# Fitting an antibody Fv to a helix of a WXG100 protein

A helix that mixes small and greasy side chains with charges of both signs poses an awkward problem: a binder has to cover the nonpolar surface without burying polar groups unpartnered. The helix here belonged to a WXG100 family type VII secretion target from Microbacteriaceae. Every structure and binding outcome below was computed, and none was measured.

Target: MIITKATLSQAAADLRSAEAQLSQITSELQERGVWTGADADRFQREWNDLVRARLHQAAGLLDATAVITLL

Starting Fv: VH: DVQLQESGPGLVKPSQSLSLTCSVTGYSISSGNIWSWIRQFPGNKLEWMGYIHNNGRTGFNPSLKSRFSITRDTSKNQFFLKLNSVTTEDTATYYCTRTGDQFLAIQFWGQGTSVTVSS VL: DIQLTQTTSSLSASLGDRVTISCRASQDISYVLNWYQQKPDGTVKLLIYYALSLQSGVPSRFTASGSGRDYSLAISNLEQEDIATYFCQQIRSLPYTFGGGTKLEIK

Predicted complex (target, then binder):
């Protein structure tokens, strides 16, 4: 793959889209009552703190890298 | 151990050019990282001025682009700030910096040099 | 330009306290924000990189949190050496702007 500003920006967008899609799935499972209780609450906290935050951090770094690459 | 040290005149008259040197020891400025100038005004406000990448590419704060330049001398392991047409609003402490292991996180800061622009 | 607002310009606390310093960006910066400590003698130290990660050699009583536009630095069990001004910096886009700083004093 040839790395350009456009490919870095697209990768950042793809990470954000993937996070949104996965977060929607977990939210729907909890809203429908399919997965509830202490285990589900812990999973949601860990998802937000460990997975969602890290995906948005990676997306932010890809965007920051795209800025420097053009200059 | 990487060390950065600013040097240059402490007093510059309005309309003249300010020239500062960052002397680097413990790491070659062409080997890696991003090298920057940052200034701190009276009242503590920090302003990022611009960078020079280890490959020689530069980027500037748009508010300074017509007055500001960064150059380097890799044989002396130094990089330089030049700021043209200074006014009293350019009075500040000037820092040279280098990123560390984490991209765009500024791990290494020089001691800072005070520059006053006054008649 | 992305503006960073540190609403509290100065704060005073006692040894052993916990304080929280806030930084709000004018737009979503997706965690690409760093925190710096400037001692009274002017020396500057990187504390936190990418919003959440503690720089090597920084005491664990420094912690950080946030997302989107809103970020915080917390200092627990305050010590005398924590007297400093604390700055956030965004690295999302040029120019890499700083917050206005929060000066911490120990009473």
């Amino acid at each position: 793959m040839i790395i350009t500003k456009a490919t870095l920006s697209q990768a950042a967008a793809d990470l954000r889209s993937a996070e949104a899609q996965l977060s929607q799935i977990t939210s729907e499972l909890q809203e429908r009552g399919v997965w509830t209780g202490a285990d589900a609450d812990r999973f949601q906290r860990e998802w937000n703190d460990l997975v969602r935050a890290r995906l948005h951090q990676a997306a932010g770094l890809l965007d920051a890298t795209a800025v420097i690459t053009l200059l | 151990d990487v060390q950065l040290q600013e040097s240059g005149p402490g007093l510059v008259k309005p309309s003249q050019s300010l020239s500062l040197t960052c002397s680097v020891t413990g790491y070659s400025i062409s080997s890696g990282n991003i090298w920057s100038w940052i200034r701190q005004f009276p009242g503590n406000k920090l302003e990022w001025m611009g960078y020079i990448h280890n490959n020689g590419r530069t980027g500037f704060n748009p508010s300074l682009k017509s007055r500001f330049s960064i150059t380097r001398d890799t044989s002396k392991n130094q990089f330089f700030l030049k700021l043209n047409s200074v006014t009293t609003e350019d009075t500040a402490t000037y820092y040279c910096t280098r990123t560390g292991d984490q991209f765009l996180a500024i791990q290494f800061w020089g001691q800072g040099t005070s520059v006053t622009v006054s008649s | 330009d992305i503006q960073l607002t540190q609403t509290t310009s100065s704060l005073s606390a006692s040894l052993g306290d916990r304080v929280t310093i806030s930084c709000r960006a004018s737009q979503d910066i997706s965690y690409v924000l760093n925190w710096y400590q400037q001692k009274p003698d002017g020396t500057v130290k990187l504390l936190i990189y990418y919003a959440l990660s503690l720089q090597s050699g920084v005491p664990s009583r420094f912690t950080a949190s946030g997302s989107g536009r809103d970020y915080s630095l917390a200092i627990s069990n305050l010590e005398q050496e924590d007297i400093a001004t604390y700055f956030c910096q965004q690295i999302r886009s040029l120019p890499y702007t700083f917050g206005g700083g929060t000066k911490l004093e120990i009473k």

Binder residues are marked heavy or light and numbered sequentially along each chain, rather than by an antibody scheme. Residues without a chain label belong to the target. In the starting model, the light chain covered the helix from A53 to V67 and reached R16, while the heavy chain gathered around A64, T65 and I68. This design was the first running best.

## The light chain along the helix

Trial 1 combined light R92Y and light L94Y in CDR-L3. The arginine had formed a salt bridge with D63, and the leucine had rested against V67. The predicted verdict was greatly reduced binding. The variant could not be placed reliably on the target. Losing the charge pair was a plausible cause, though two new aromatic rings may also have crowded the loop.

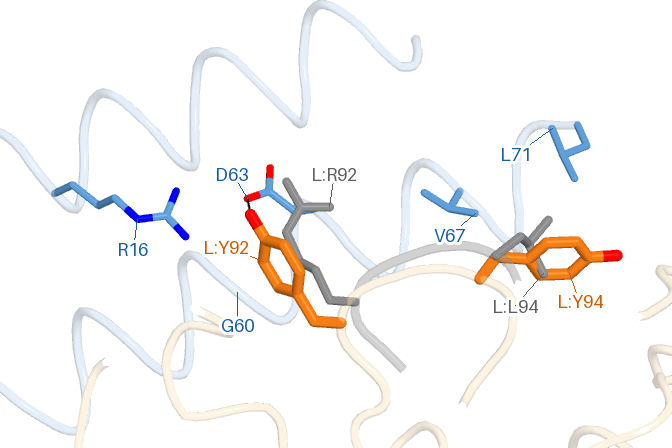
Light R92Y and L94Y near target D63 and V67, with old side chains in gray, new ones in orange and target residues in blue. Throughout, dashed lines are the polar contacts of just the one model drawn; the text goes by what most predictions agree on, which may be fewer bonds.

Trial 2 made light S30G in CDR-L1 and light Y50K in CDR-L2. The serine had hydrogen-bonded to R16 and the H56 backbone. The tyrosine had lain against Q57 and L61, with a backbone hydrogen bond to Q57. With these replacements, the complex was expected to be far less stable. No dependable pose emerged. Glycine lacks the serine hydroxyl and lysine lacks a flat ring, so either loss could have mattered.

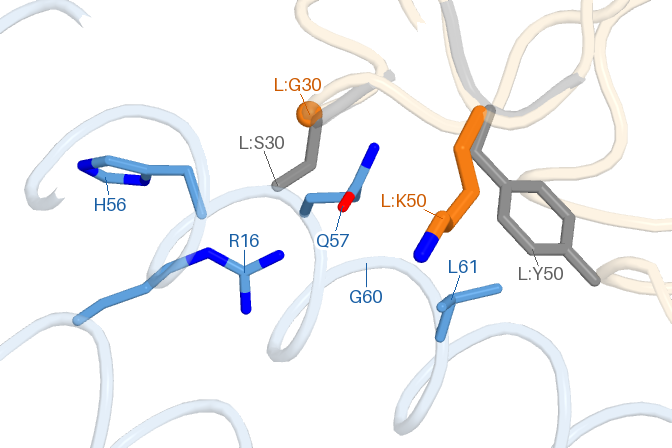
Light S30G and Y50K, overlaid on the earlier pose, near target R16, H56, Q57 and L61.

## Where the chains meet near V67 and I68

Trial 3 paired heavy G59A in CDR-H2 with light Y96W in CDR-L3. The glycine had made no consistent target contact, and the tyrosine had only grazed V67 and I68. For this variant, predicted affinity improved, and it became the running best. The alanine stayed off the target and the tryptophan just brushed I68. Nearby, heavy L104 gained contact with A64, while heavy F103 lost A64 and T65. The larger residues may have resettled CDR-H3, but the contacts offered no clear explanation.

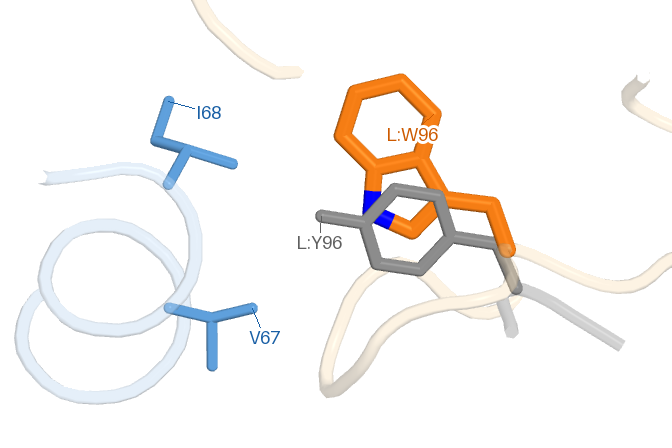
Light Y96W beside target V67 and I68.

Trial 4 tried heavy Y51R in CDR-H2 with light S93G in CDR-L3. The tyrosine had leaned on I68, and the serine had skimmed V67. Adding the pair was predicted to make binding weaker. The arginine hydrogen-bonded to the I68 backbone, the glycine remained marginal, and packing appeared between heavy I34 and I68 and between light V32 and A64. Apparently these gains did not repay the loss of the ring, or the flexibility that glycine introduced.

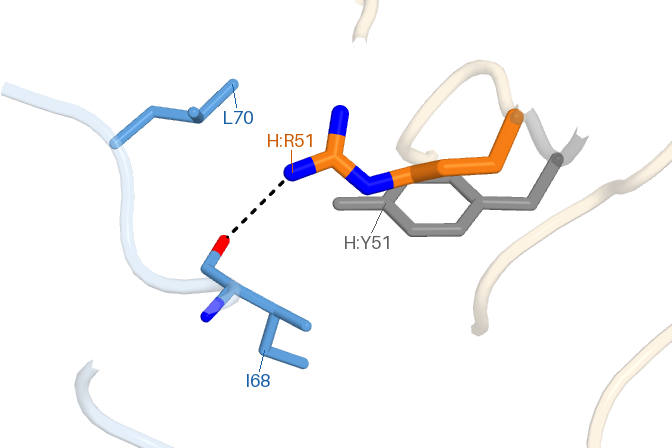
Heavy Y51R beside target I68 and L70.

## CDR-L1 and CDR-L3

Trial 5 introduced light S30Y and light W96V. The serine had bonded to R16 and H56, while the tryptophan had sat at the edge of I68. Applied to the running best, the pair strongly disfavored modelled binding. The binder's position became uncertain. A tyrosine may not have fitted where serine did, and valine may have left a gap between the chains.

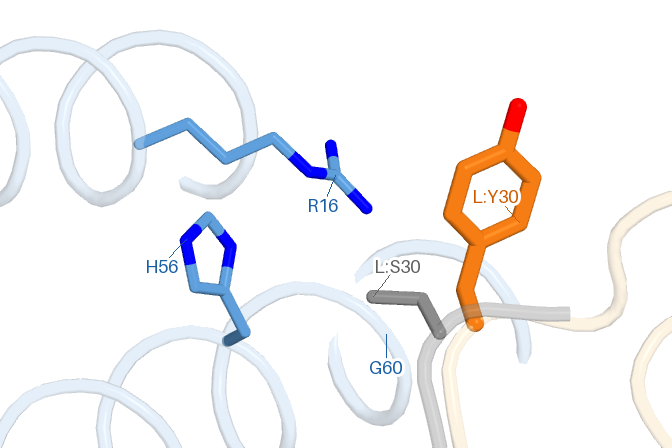
Light S30Y near target R16, H56 and G60.

Trial 6 made light Y31K and light R92K. The tyrosine had covered A53, H56 and Q57, and the arginine had paired with D63. On a quick reading of the prediction, these seemed to hurt binding badly. There was no trustworthy geometry to inspect. Lysine kept the charge at light 92, but it could reproduce neither arginine's forked hydrogen bonding nor tyrosine's broad face, and either might have been missed.

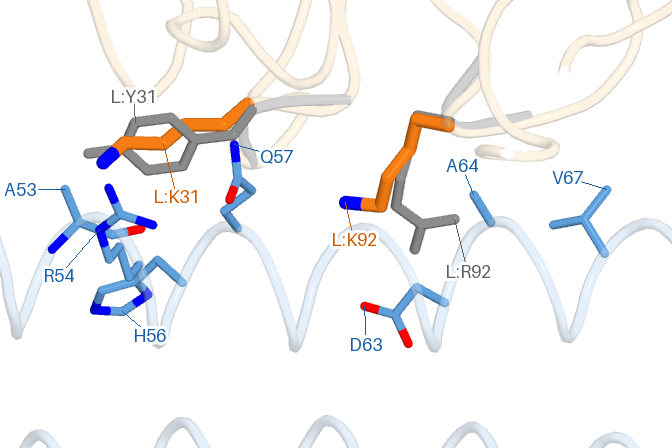
Light Y31K and R92K, overlaid on the earlier pose, near target A53, H56, Q57 and D63.

## The heavy loops and the opposite rim

Trial 7 combined heavy I34P in CDR-H1 with light L52Y in CDR-L2. Both old residues had made only glancing contacts, the isoleucine with I68 and the leucine with A53 and Q57. The computed verdict was reduced binding. Proline still grazed I68, and tyrosine grazed Q57. Heavy Y51 gained a hydrogen bond to the I68 backbone and light W96 settled against I68, but light Y50 lost its packing against Q57. That loss, or backbone strain from proline, could have outweighed the gains.

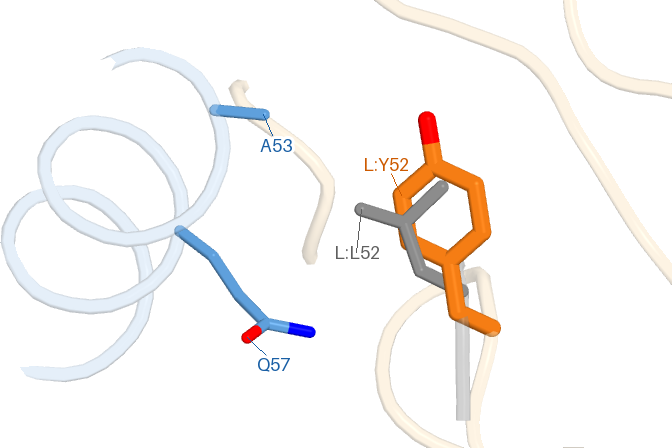
Light L52Y beside target A53 and Q57.

Trial 8 made heavy R57N in CDR-H2 and heavy L104S in CDR-H3. In the running best, the arginine lay along L70 and hydrogen-bonded to its backbone, while the leucine covered A64. With both replacements, the complex was predicted to be much less stable. No convincing arrangement was found. The shorter polar side chains probably gave up both reach and nonpolar cover.

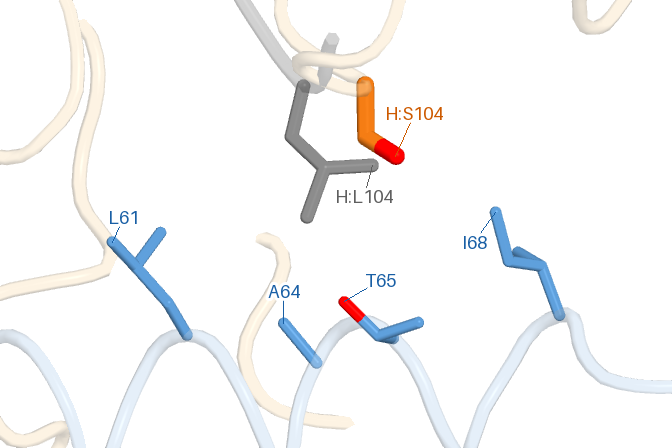
Heavy L104S near target L61, A64, T65 and I68.

Trial 9 paired heavy N55D, at a CDR-H2 position without lasting target contact, with light Y31F, whose original ring had covered A53, H56 and Q57. Predicted affinity held about steady, and the running best was kept. Phenylalanine preserved the same packing, the aspartate found no partner, and heavy R57 gained a hydrogen bond to the I68 backbone. The hydroxyl at light 31 therefore looked dispensable.

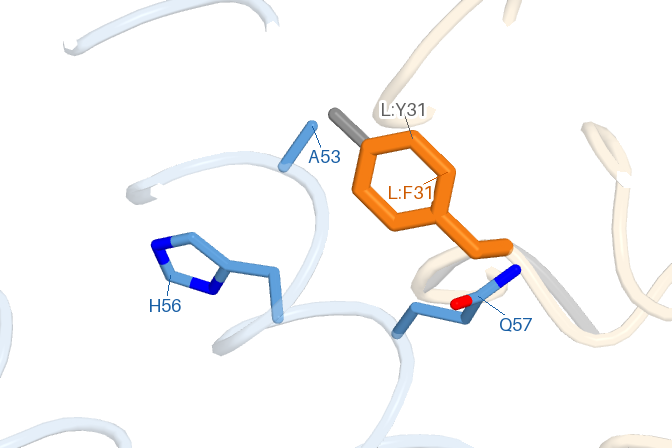
Light Y31F beside target A53, H56 and Q57.

Trial 10 tried heavy R57A and light L94G. The arginine had engaged L70, and the leucine had covered V67. Adding these was expected to weaken binding. Neither small residue maintained a target contact, although light W96 now pressed against I68. The likely cost was uncovered hydrophobic surface at this end of the site.

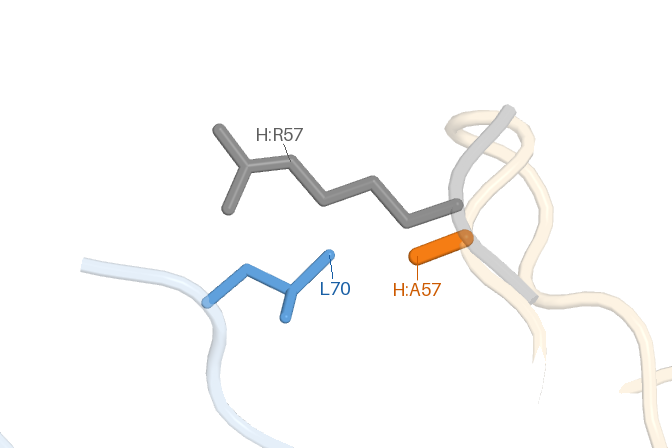
Heavy R57A beside target L70.

Trial 11 combined heavy L104Y with light Y31F. The leucine had sat over A64, and the tyrosine over A53, H56 and Q57. On the running best, this pair disfavored predicted binding. Phenylalanine again kept its contacts, but the new heavy tyrosine left A64 for T65 and I68, hydrogen-bonding to T65. Light R92 also ended up near the similarly charged R16. Given trial 9, the bulkier residue at heavy 104 was the likelier culprit, though it was never tested alone.

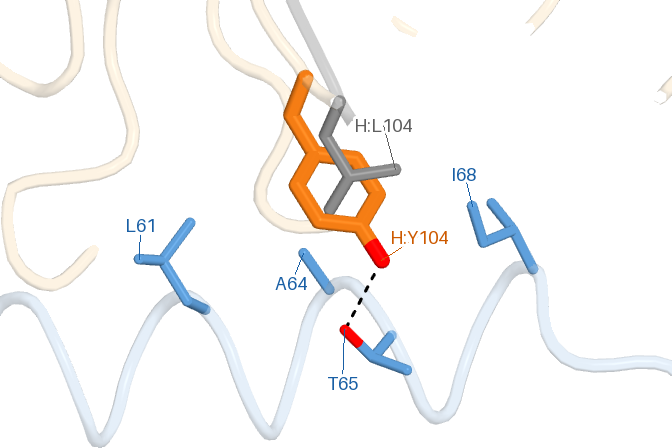
Heavy L104Y near target A64, T65 and I68.

## The surface around R16, Q57 and G60

Trial 12 made light S30R and light V32I. The serine had bonded to R16 and H56, and the valine had nestled against G60 and L61. At a glance, the calculation suggested severe harm to binding. It yielded no reliable pose. Arginine might have been too long and been repelled by R16, while isoleucine might have crowded the close approach to G60.

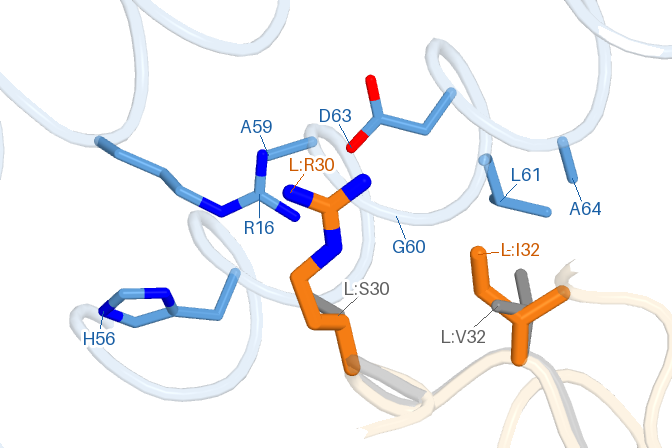
Light S30R and V32I, overlaid on the earlier pose, near target R16, H56, G60 and L61.

Trial 13 introduced light S30D and light Y31V, changing the same hydrogen-bonding serine and the ring over A53, H56 and Q57. The verdict was sharply reduced predicted binding, with the docking left unresolved. Aspartate could in principle have paired with R16, but its charged side chain cannot donate a hydrogen bond as serine does. Valine probably also covered too little of the helix.

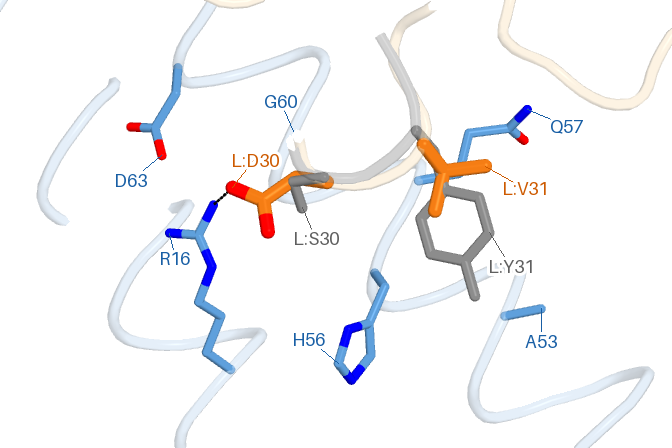
Light S30D and Y31V near target R16, A53, H56 and Q57.

Trial 14 paired heavy N55S with light S53D in CDR-L2. The asparagine had lacked a regular target partner, and the light serine had only brushed Q57. With these replacements, the complex was predicted to be more stable, and both were carried forward. The aspartate formed a salt bridge with R54 and a hydrogen bond to Q57, while the new heavy serine just reached L70. The charge pair was an appealing explanation, although the two contributions were not separated.

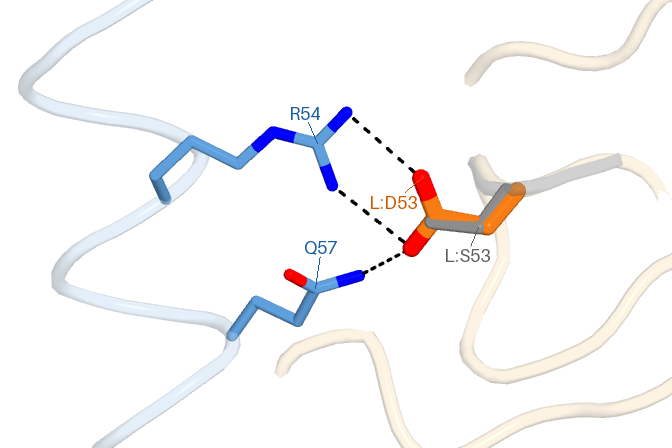
Light S53D beside target R54 and Q57.

## Along the helix toward L70

Trial 15 tried heavy Y51T and light S93I. The tyrosine had rested on I68, and the serine had bordered V67. Computed affinity declined. Threonine lost steady contact with the target, and isoleucine still only grazed V67. Together with trial 4, this suggested that I68 was best served by a ring at heavy 51, though light 93 changed both times.

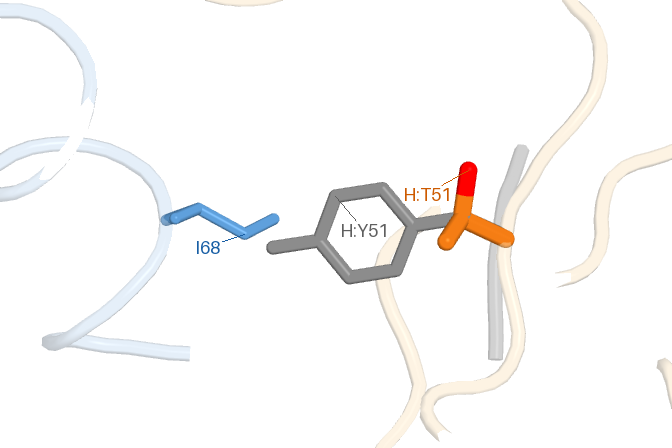
Heavy Y51T beside target I68.

Trial 16 combined light Y31Q with light I91V in CDR-L3. The tyrosine had spanned A53, H56 and Q57, while the isoleucine had lightly touched A64. Adding them was predicted to make binding far weaker. Glutamine traded the ring's packing for a hydrogen bond to the Q57 backbone, valine stayed marginal, and light S30 lost its bond to H56. The ring may thus have helped to position its neighbor as well as to cover the helix.

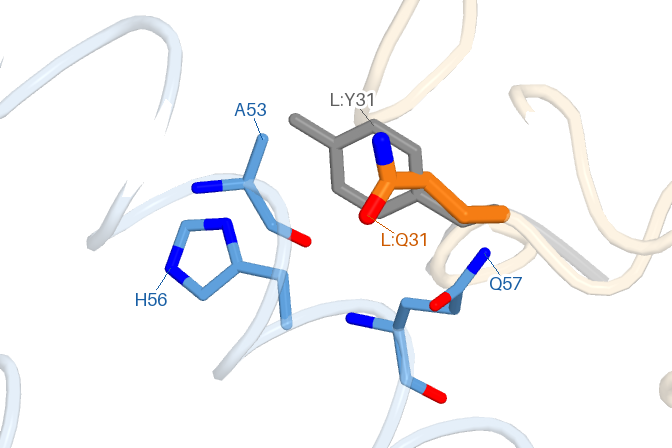
Light Y31Q beside target A53, H56 and Q57.

Trial 17 made heavy R57V and light V32L. By then the arginine only skimmed L70, while the light valine sat against G60 and L61. Applied to the running best, the pair disfavored binding in the model. Yet the new heavy valine lay against L70, and the leucine added A64 while keeping G60 and L61. The contacts did not explain the decline.

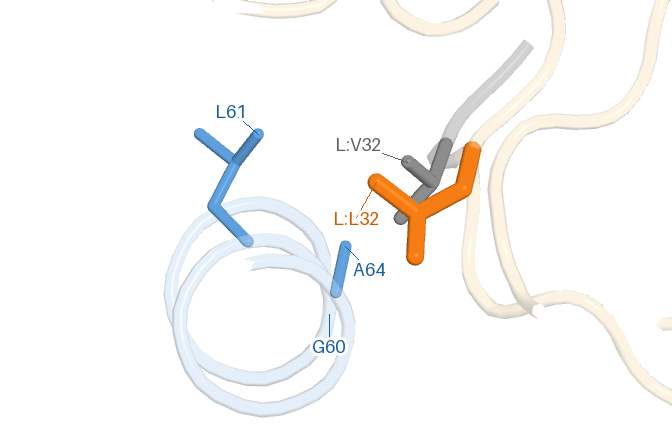
Light V32L near target G60, L61 and A64.

Trial 18 paired heavy N54Y in CDR-H2 with light S93D. The asparagine had made no sustained target contact, and the serine had grazed V67. On a quick pass, the pair seemed to help predicted binding, and it joined the running best. The tyrosine still had no steady contact and the aspartate remained at the fringe of V67, so any explanation had to be indirect.

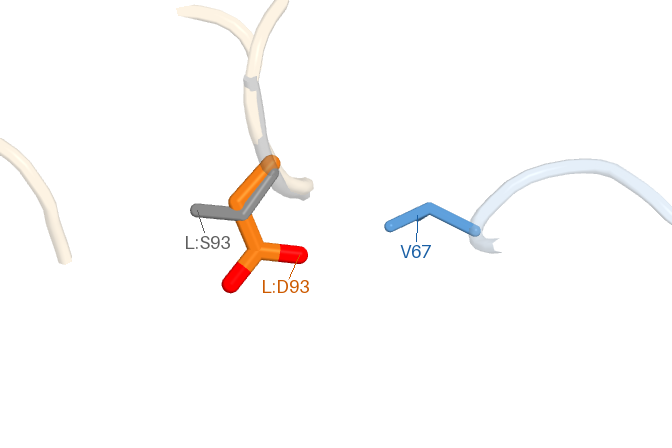
Light S93D beside target V67.

## The whole interface

The overall best came from trial 18 and carried heavy N54Y, N55S and G59A with light S53D, S93D and Y96W. Its predicted binding was far better than that of the starting design, although confidence in the modelled interface was only moderate.

Final Fv: VH: DVQLQESGPGLVKPSQSLSLTCSVTGYSISSGNIWSWIRQFPGNKLEWMGYIHYSGRTAFNPSLKSRFSITRDTSKNQFFLKLNSVTTEDTATYYCTRTGDQFLAIQFWGQGTSVTVSS VL: DIQLTQTTSSLSASLGDRVTISCRASQDISYVLNWYQQKPDGTVKLLIYYALDLQSGVPSRFTASGSGRDYSLAISNLEQEDIATYFCQQIRDLPWTFGGGTKLEIK

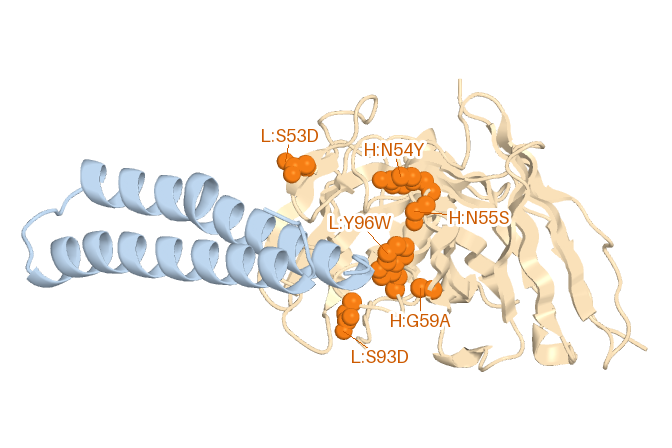
The final complex, with the target in pale blue, the binder in pale orange and side chains that differ from the start as orange spheres.

## What this target wanted from a binder

Replacements always came in pairs, so preferences at single positions remained inferences. On the light chain, the predictions favored a small hydroxyl at light 30 for R16 and H56, an aromatic ring at light 31 over A53, H56 and Q57, and a compact valine at light 32 against G60. They also favored tyrosine at light 50 over Q57 and L61, and leucine at light 94 on V67. Charges did best with a complementary partner, as with light R92 opposite D63 and light D53 opposite R54.

On the heavy chain, the favored design kept the rings of heavy Y51 and F103 around I68, a leucine at heavy 104 over A64, and a long arginine at heavy 57 reaching the I68 backbone and L70.

The predictions argued against trading packing residues for polar ones merely to gain a hydrogen bond, enlarging light 30 or 32, and trimming the side chains that covered V67, I68 and L70. They favored keeping the established contacts and exploring the margins, since every improvement came from positions that had touched the target lightly or not at all.